# Reshaping a nanobody against endoribonuclease YbeY

The starting design is a nanobody that sits across strands, loops and a helical patch of endoribonuclease YbeY from an unclassified Candidatus Omnitrophota bacterium.

Target: MLSYRKNSNQVMITNRVSRYQIKKNRLERIVRNLLGQLGYRRTLLSLVFVSDDRLKCLNQKYLNHAWNTDVLAFSFRPVLQNRRRNKAEVSSTREAPRFLGELVISPQRAEVQAKHFQVPLQEELMRYVCHGILHLSGFSDQTKHERERMRRAENRLLNRAVGFQSVV

Starting nanobody: QVQLQESGGGLVQSGGSLRLSCAASRNSPFLAGMGWYRQAPGNQRELVASIVEGTNEFYVDSVKGRFTISRDIAENTVYLQMNSLNPEDTAVYYCKGISFRDGRQYDYWGKGTQVTVSS

Structure prediction before any mutation:
Amino acid sequence: MLSYRKNSNQVMITNRVSRYQIKKNRLERIVRNLLGQLGYRRTLLSLVFVSDDRLKCLNQKYLNHAWNTDVLAFSFRPVLQNRRRNKAEVSSTREAPRFLGELVISPQRAEVQAKHFQVPLQEELMRYVCHGILHLSGFSDQTKHERERMRRAENRLLNRAVGFQSVV
Amino acid sequence: QVQLQESGGGLVQSGGSLRLSCAASRNSPFLAGMGWYRQAPGNQRELVASIVEGTNEFYVDSVKGRFTISRDIAENTVYLQMNSLNPEDTAVYYCKGISFRDGRQYDYWGKGTQVTVSS
């Protein structure tokens, strides 16, 4: 008998920018599927859409060398000190998702960049989401080689994000 | 260099309240995100609540409606108000701070404060 693995990932979406009508249910479904394809289980991701001014304020306070000023990714994964602890703890967190982190995204910034690159807003916005998820997944973009790997992974995720054209 | 110091833990009866505080040292970089984690013996350290500057507070389901995270930016301090405590909340509570340097996230941890809830 084949065992199945239900998609137990959860995506919480907060839109702080009423000018953009984010289709939360559709975006949530797409991102949950992407998390599953990346191998995540029982994982919660928070997506927060904010104004460009708020994102700039965050950047001014903590970044002077941020590579991705269009997407901020805050990892909240638990610290694993050694593998011995994993053996004893499985049942205590069975029903609650682990918090992967929070992505902070400006749809306004995505709109500007989408016009610059001559792509739809929905594609650029989804690329920001994919980029953030990959950062939380351990991808880096500090070297040329890392940026090329990041871009390939983004493109693969975008190709699998069926229906993203209707998320805004 | 960054030192986080938790306070406010202790022993409390079921149904009681505690307020945890976590102060960052005065020479700390800006902490763009902060969170509270807890660890019971034999378990992994797990997130309880988090706060990111200018966005949201997040709570795990088991504490929603009972716990409140807040931040005093001027004092570089994060708080966890814990109401309606029950014995399952017994754990060491840790504060985490997040900063960024050169595009990398750096995590800073306090030493923890014990919370014990008796029946």

Numbering is sequential along each chain, not by an antibody scheme. CDR1 lies against the target's K61, Y62 and F74, while CDR2 reaches from L58 to M12 and R16. CDR3 meets Y62, L63 and F74 through F76, and the framework adds contacts with F76, V79, R98 and F99.

Every structure and outcome here is a model's prediction, with no laboratory measurement behind it. Each step is compared with the reference, the best design so far.

## Step 1: G103→L and R104→S

In CDR3, G103 grazes the target's W67 and Q142, and R104 grazes Q142. With both replaced, predicted binding is greatly reduced. The model cannot place the variant reliably. The loop may need glycine's flexibility, but either replacement could be responsible.

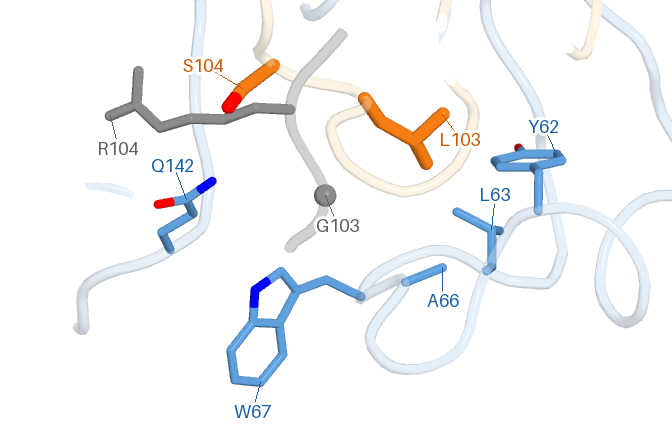
G103→L and R104→S laid onto the earlier pose near W67 and Q142, with old side chains gray, new ones orange and target residues blue. Throughout, dashed lines are the polar contacts of just the one model drawn; the text follows the consensus of the predictions, so the two can differ.

## Step 2: G54→Y

G54 in CDR2 only brushes the target's R54. The tyrosine variant underperforms in silico. Its ring makes no more contact than glycine did, so the cost may lie in the loop's backbone shape.

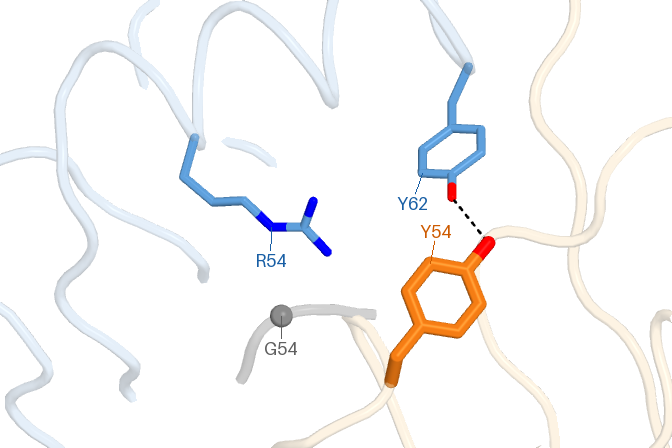
G54→Y near target R54 and Y62, with the old binder laid onto the new pose.

## Step 3: S50→N and T55→A

In CDR2, S50 rests on the target's F76. T55 packs against V48 and V104, hydrogen-bonds to E102, and bonds through its backbone to R16. This variant is far less likely to bind, by the model, and has no dependable pose. Alanine may leave a gap, or asparagine may crowd F76.

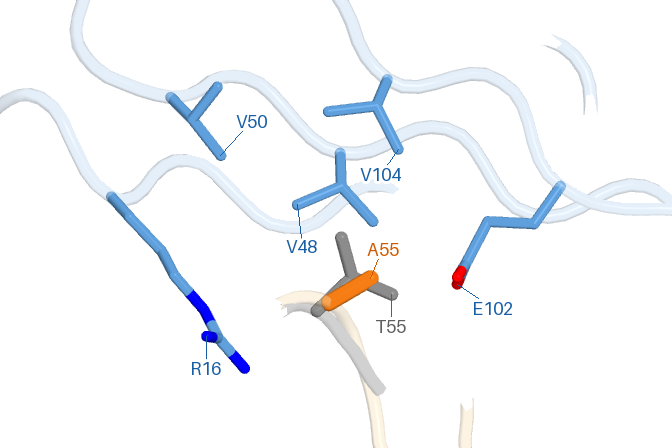
T55→A among target R16, V48, E102 and V104.

## Step 4: G33→I and E53→V

G33 in CDR1 lightly touches the target's F74, while E53 in CDR2 lies on L58 and forms a salt bridge with K61. Predicted binding falls sharply, and no convincing pose emerges. Crowding near F74 and loss of the charge pair are both possible causes.

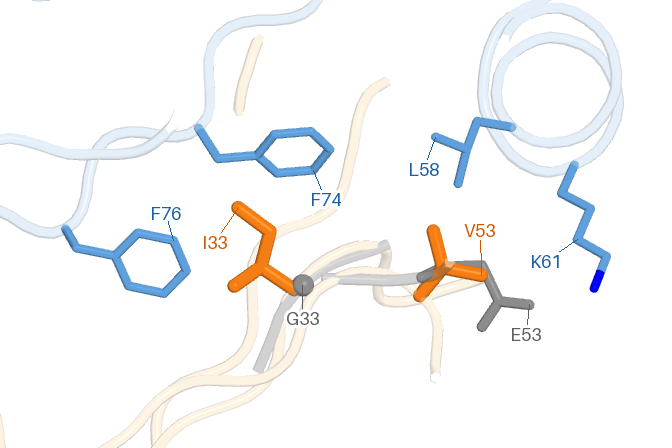
G33→I and E53→V laid onto the earlier pose beside target L58, K61, F74 and F76.

## Step 5: T55→K

This replacement alters only the threonine that meets the target's R16, V48, E102 and V104. The variant is less likely to bind, by the model. K55 keeps just the backbone bond to R16, although the binder's E53 gains a salt bridge with target R54. A long, charged side chain probably suits the valine surface poorly.

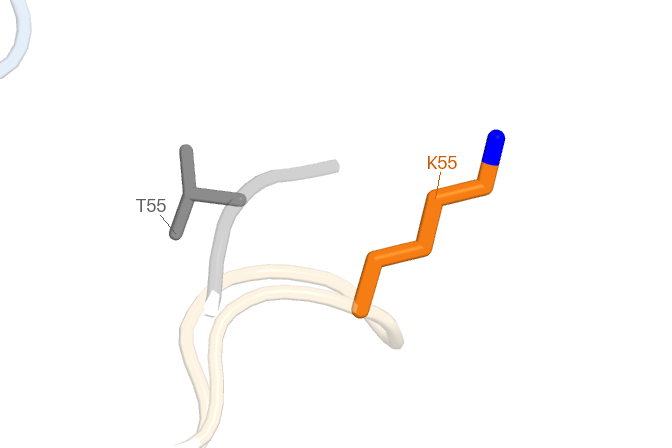
T55→K, with the old binder laid onto the new pose and no target residue close enough to draw.

## Step 6: E53→V and F58→I

E53 contacts the target's L58 and K61, and F58, also in CDR2, covers M12, L44 and F99. The pair outperforms the reference in silico and takes its place. V53 only skims L58, while I58 keeps M12 and F99. These reduced contacts do not explain the gain, but the salt bridge is evidently dispensable, making G33→I the likelier problem in step 4.

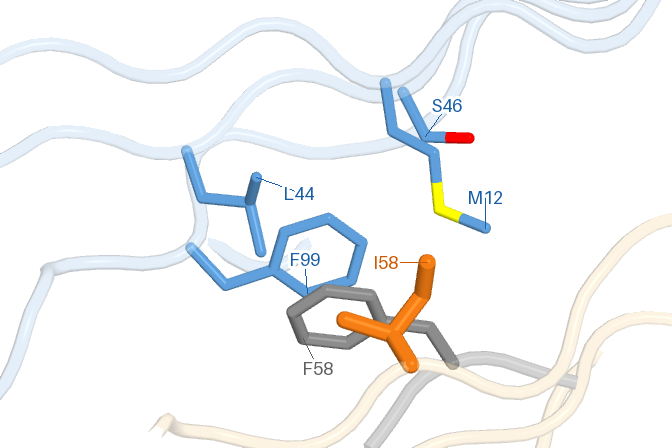
F58→I beside target M12, L44 and F99.

## Step 7: D102→G

In the new reference, CDR3's D102 has no lasting target contact. Predicted binding is essentially unchanged, so aspartate stays. Glycine makes no steady contact either, and framework W109 loses the target's V79 without evident cost.

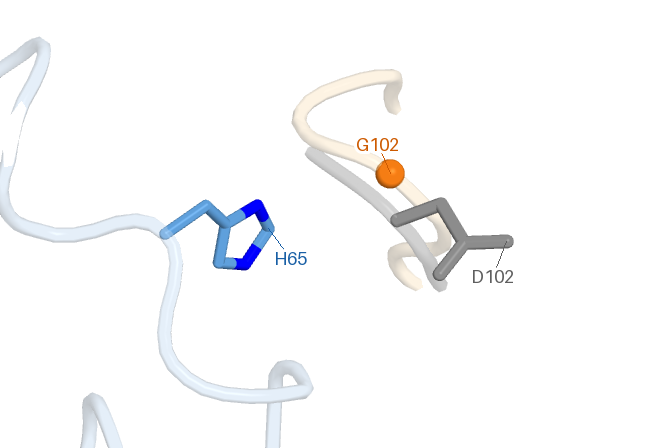
D102→G near target H65.

## Step 8: N56→R and G103→L

N56 in CDR2 lies against the target's M12 and hydrogen-bonds to T14, while G103 has no steady partner. The variant underperforms badly in silico, and its placement is uncertain. Arginine brings bulk and positive charge near the target's R16, but G103→L, shared with step 1, is equally suspect.

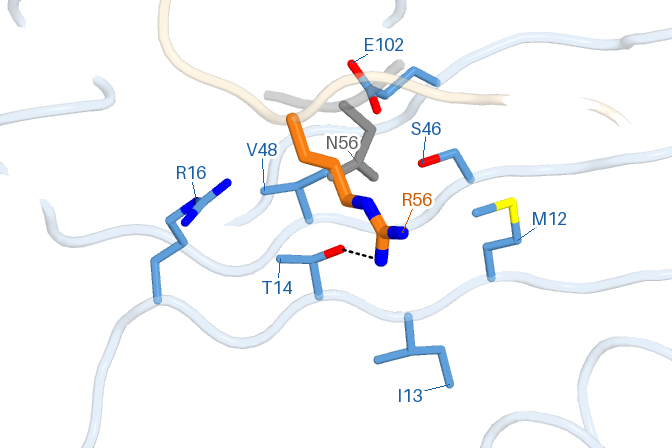
N56→R among target M12, T14, R16 and E102.

## Step 9: T55→Q and I58→F

T55 now bonds to the target's R16 and E102, and I58 contacts M12 and F99. Predicted binding is reduced. F58 regains L44, but Q55 merely rests against E102, and the binder's N56 loses its bond to T14. A long polar residue at 55 may again fit poorly, though the restored phenylalanine could contribute.

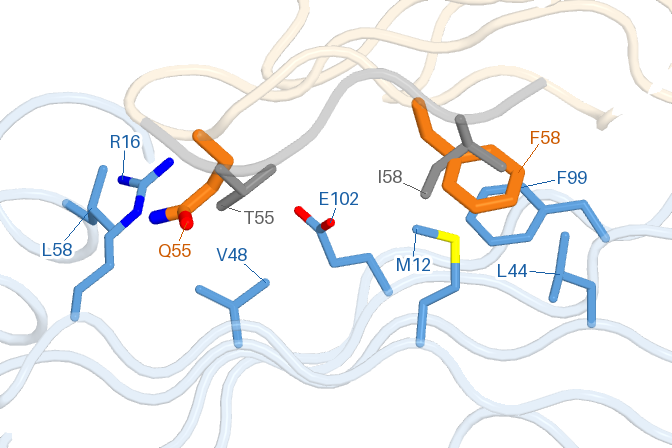
T55→Q and I58→F near target M12, R16, L44, F99 and E102.

## Step 10: T55→I and R104→T

T55 holds the target's R16 and E102, while R104 has no steady contact. This variant is more likely to bind, by the model, and becomes the reference.

I55 keeps the backbone bond to R16 and nestles against the target's V48, R54, L58 and V104, while T104 just reaches Q142. The binder's Y37 gains P78, and N56 trades its T14 bond for packing on V48. Isoleucine is branched like threonine but wholly nonpolar, so filling this greasy patch is a plausible explanation, although neither replacement is tested alone.

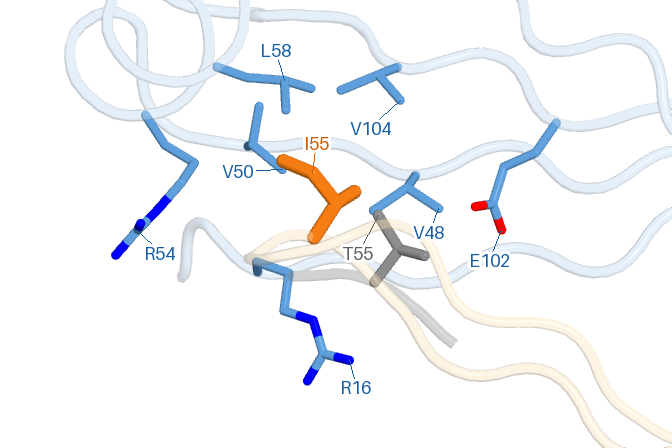
T55→I among target R16, V48, R54, L58 and V104.

## Step 11: S99→L

S99 in CDR3 makes no persistent contact with the target. Leucine here underperforms in silico. It finds no partner either, so the contacts leave the loss unexplained.

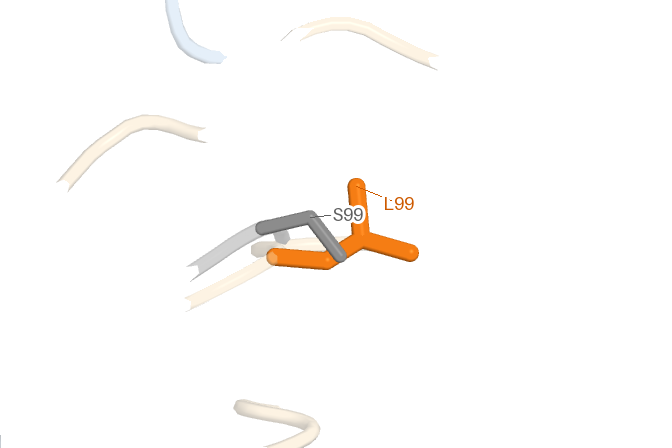
S99→L, with no target residue close enough to draw.

## Step 12: V52→I and I58→Y

V52 in CDR2 sits on the target's F74 and F76, and I58 on M12 and F99. Predicted binding holds about level, and the reference stands. I52 adds the target's E102 and Y58 adds L44, while the binder's F100 loses L63, so gains and losses may offset each other.

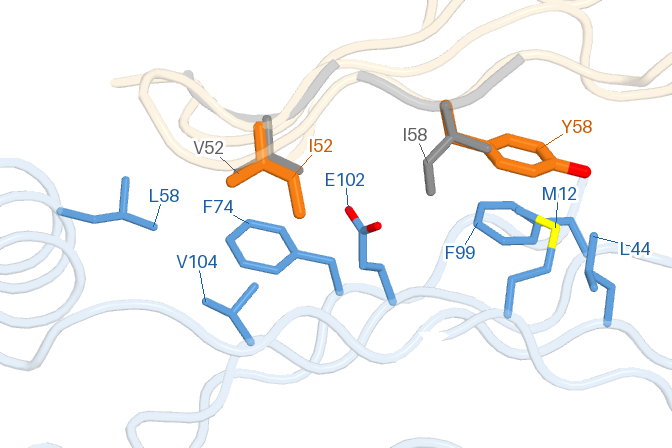
V52→I and I58→Y beside target M12, L44, F74, F99 and E102.

## Step 13: G33→A

G33 has only glancing contact with the target's F74 and F76. Predicted binding is improved, and alanine is carried forward. A33 packs against F74, although the binder's Y37 loses P78. A methyl group probably fills a small gap that the isoleucine of step 4 would overfill.

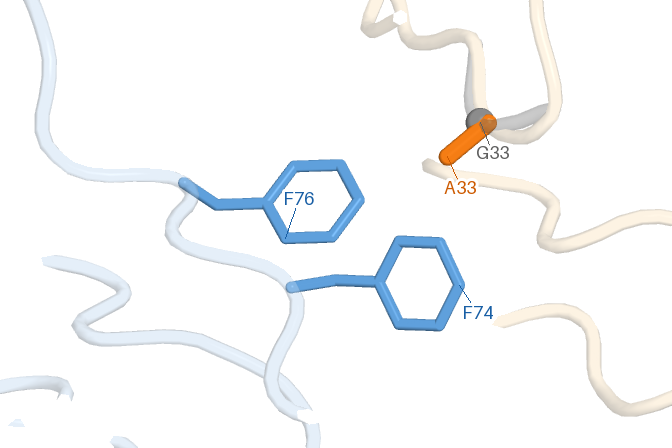
G33→A next to target F74 and F76.

## Step 14: V52→I and D102→G

V52 now rests on the target's F74, and D102 grazes A66. The variant performs much like the reference in silico and is not kept. I52 adds the target's L58 and E102, and the G102 backbone bonds to Q142, but these contacts seem to add little.

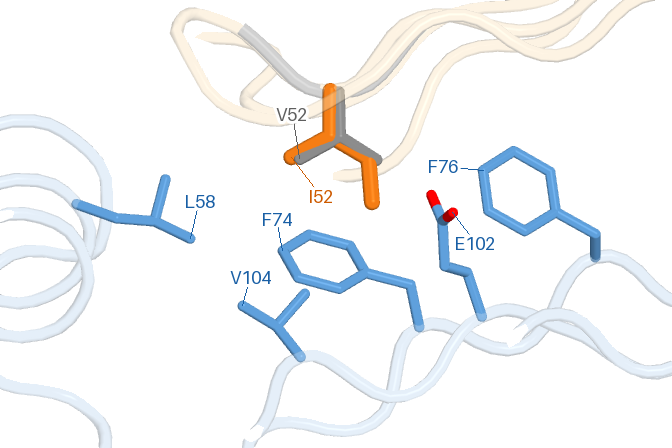
V52→I among target L58, F74 and E102.

## Step 15: I58→Y

I58 lies against the target's M12 and F99. With tyrosine, the design is about as likely to bind, by the model, so isoleucine stays. The ring adds L44; elsewhere, the binder's Y37 regains P78, T104 bonds to Q142 and W109 loses V79. Covering M12 and F99 may be all this position needs.

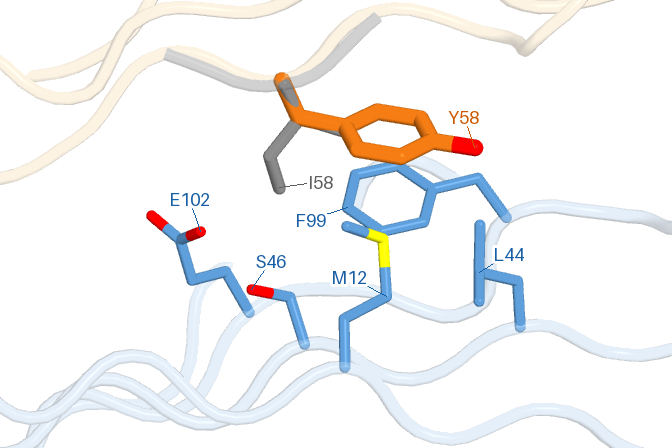
I58→Y beside target M12, L44 and F99.

## Step 16: V52→I

V52, the neighbor of the target's F74, is now replaced alone. Predicted binding is effectively unchanged, and valine remains. Isoleucine again reaches the target's E102, but an extra carbon beside an acidic residue probably offers little.

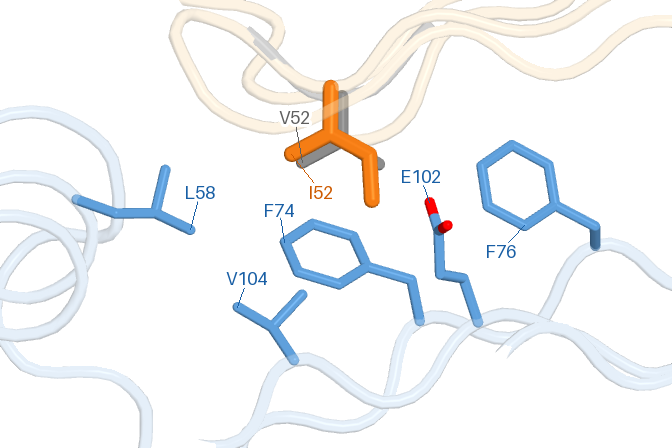
V52→I near target F74 and E102.

## Step 17: F100→L

F100 in CDR3 presses on the target's L63 and F74. Leucine roughly matches it in silico, leaving the reference as it is. Both contacts survive, suggesting that nonpolar bulk matters more here than an aromatic ring.

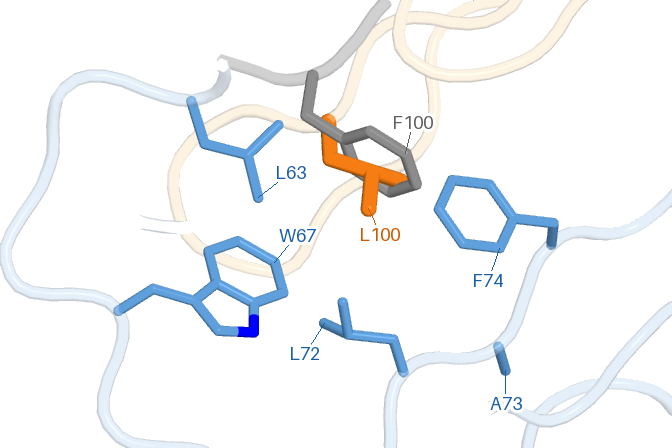
F100→L beside target L63 and F74.

## The resulting design

The best design comes from step 13 and carries G33→A, E53→V, T55→I, F58→I and R104→T. By the model, it is far more likely to bind than the start, and its interface is confidently predicted.

Final nanobody: QVQLQESGGGLVQSGGSLRLSCAASRNSPFLAAMGWYRQAPGNQRELVASIVVGINEIYVDSVKGRFTISRDIAENTVYLQMNSLNPEDTAVYYCKGISFRDGTQYDYWGKGTQVTVSS

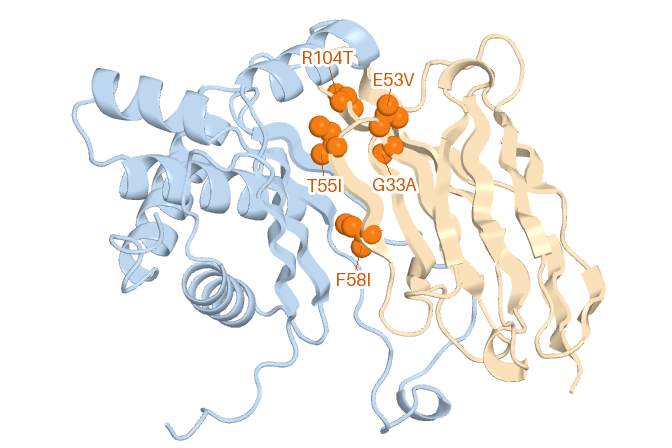
The final complex, with the target pale blue, the binder pale orange and side chains that differ from the start as orange spheres.

## What this target wants

The predictions favor closely fitted nonpolar side chains. Around the target's F74, that means alanine at binder position 33, valine or isoleucine at 52, and phenylalanine or leucine at 100. They favor isoleucine at 55, against the target's V48, V50, R54, L58 and V104, and accept isoleucine or tyrosine at 58, over M12 and F99. The binder's F30 and V53 cover Y62, while S50 and I98 meet F76.

Hydrogen bonds frame this packing in the model. The binder's Y37, K96 and Q105 engage the target backbone from S75 to R77, the I55 backbone holds R16, and N56 bonds to R16 and E102.

The predictions disfavor lysine at binder position 55, tyrosine at 54 and leucine at 99. Seen only in paired replacements, and so less certainly unfavorable, are isoleucine at 33, asparagine at 50, alanine or glutamine at 55, arginine at 56, leucine at 103 and serine at 104.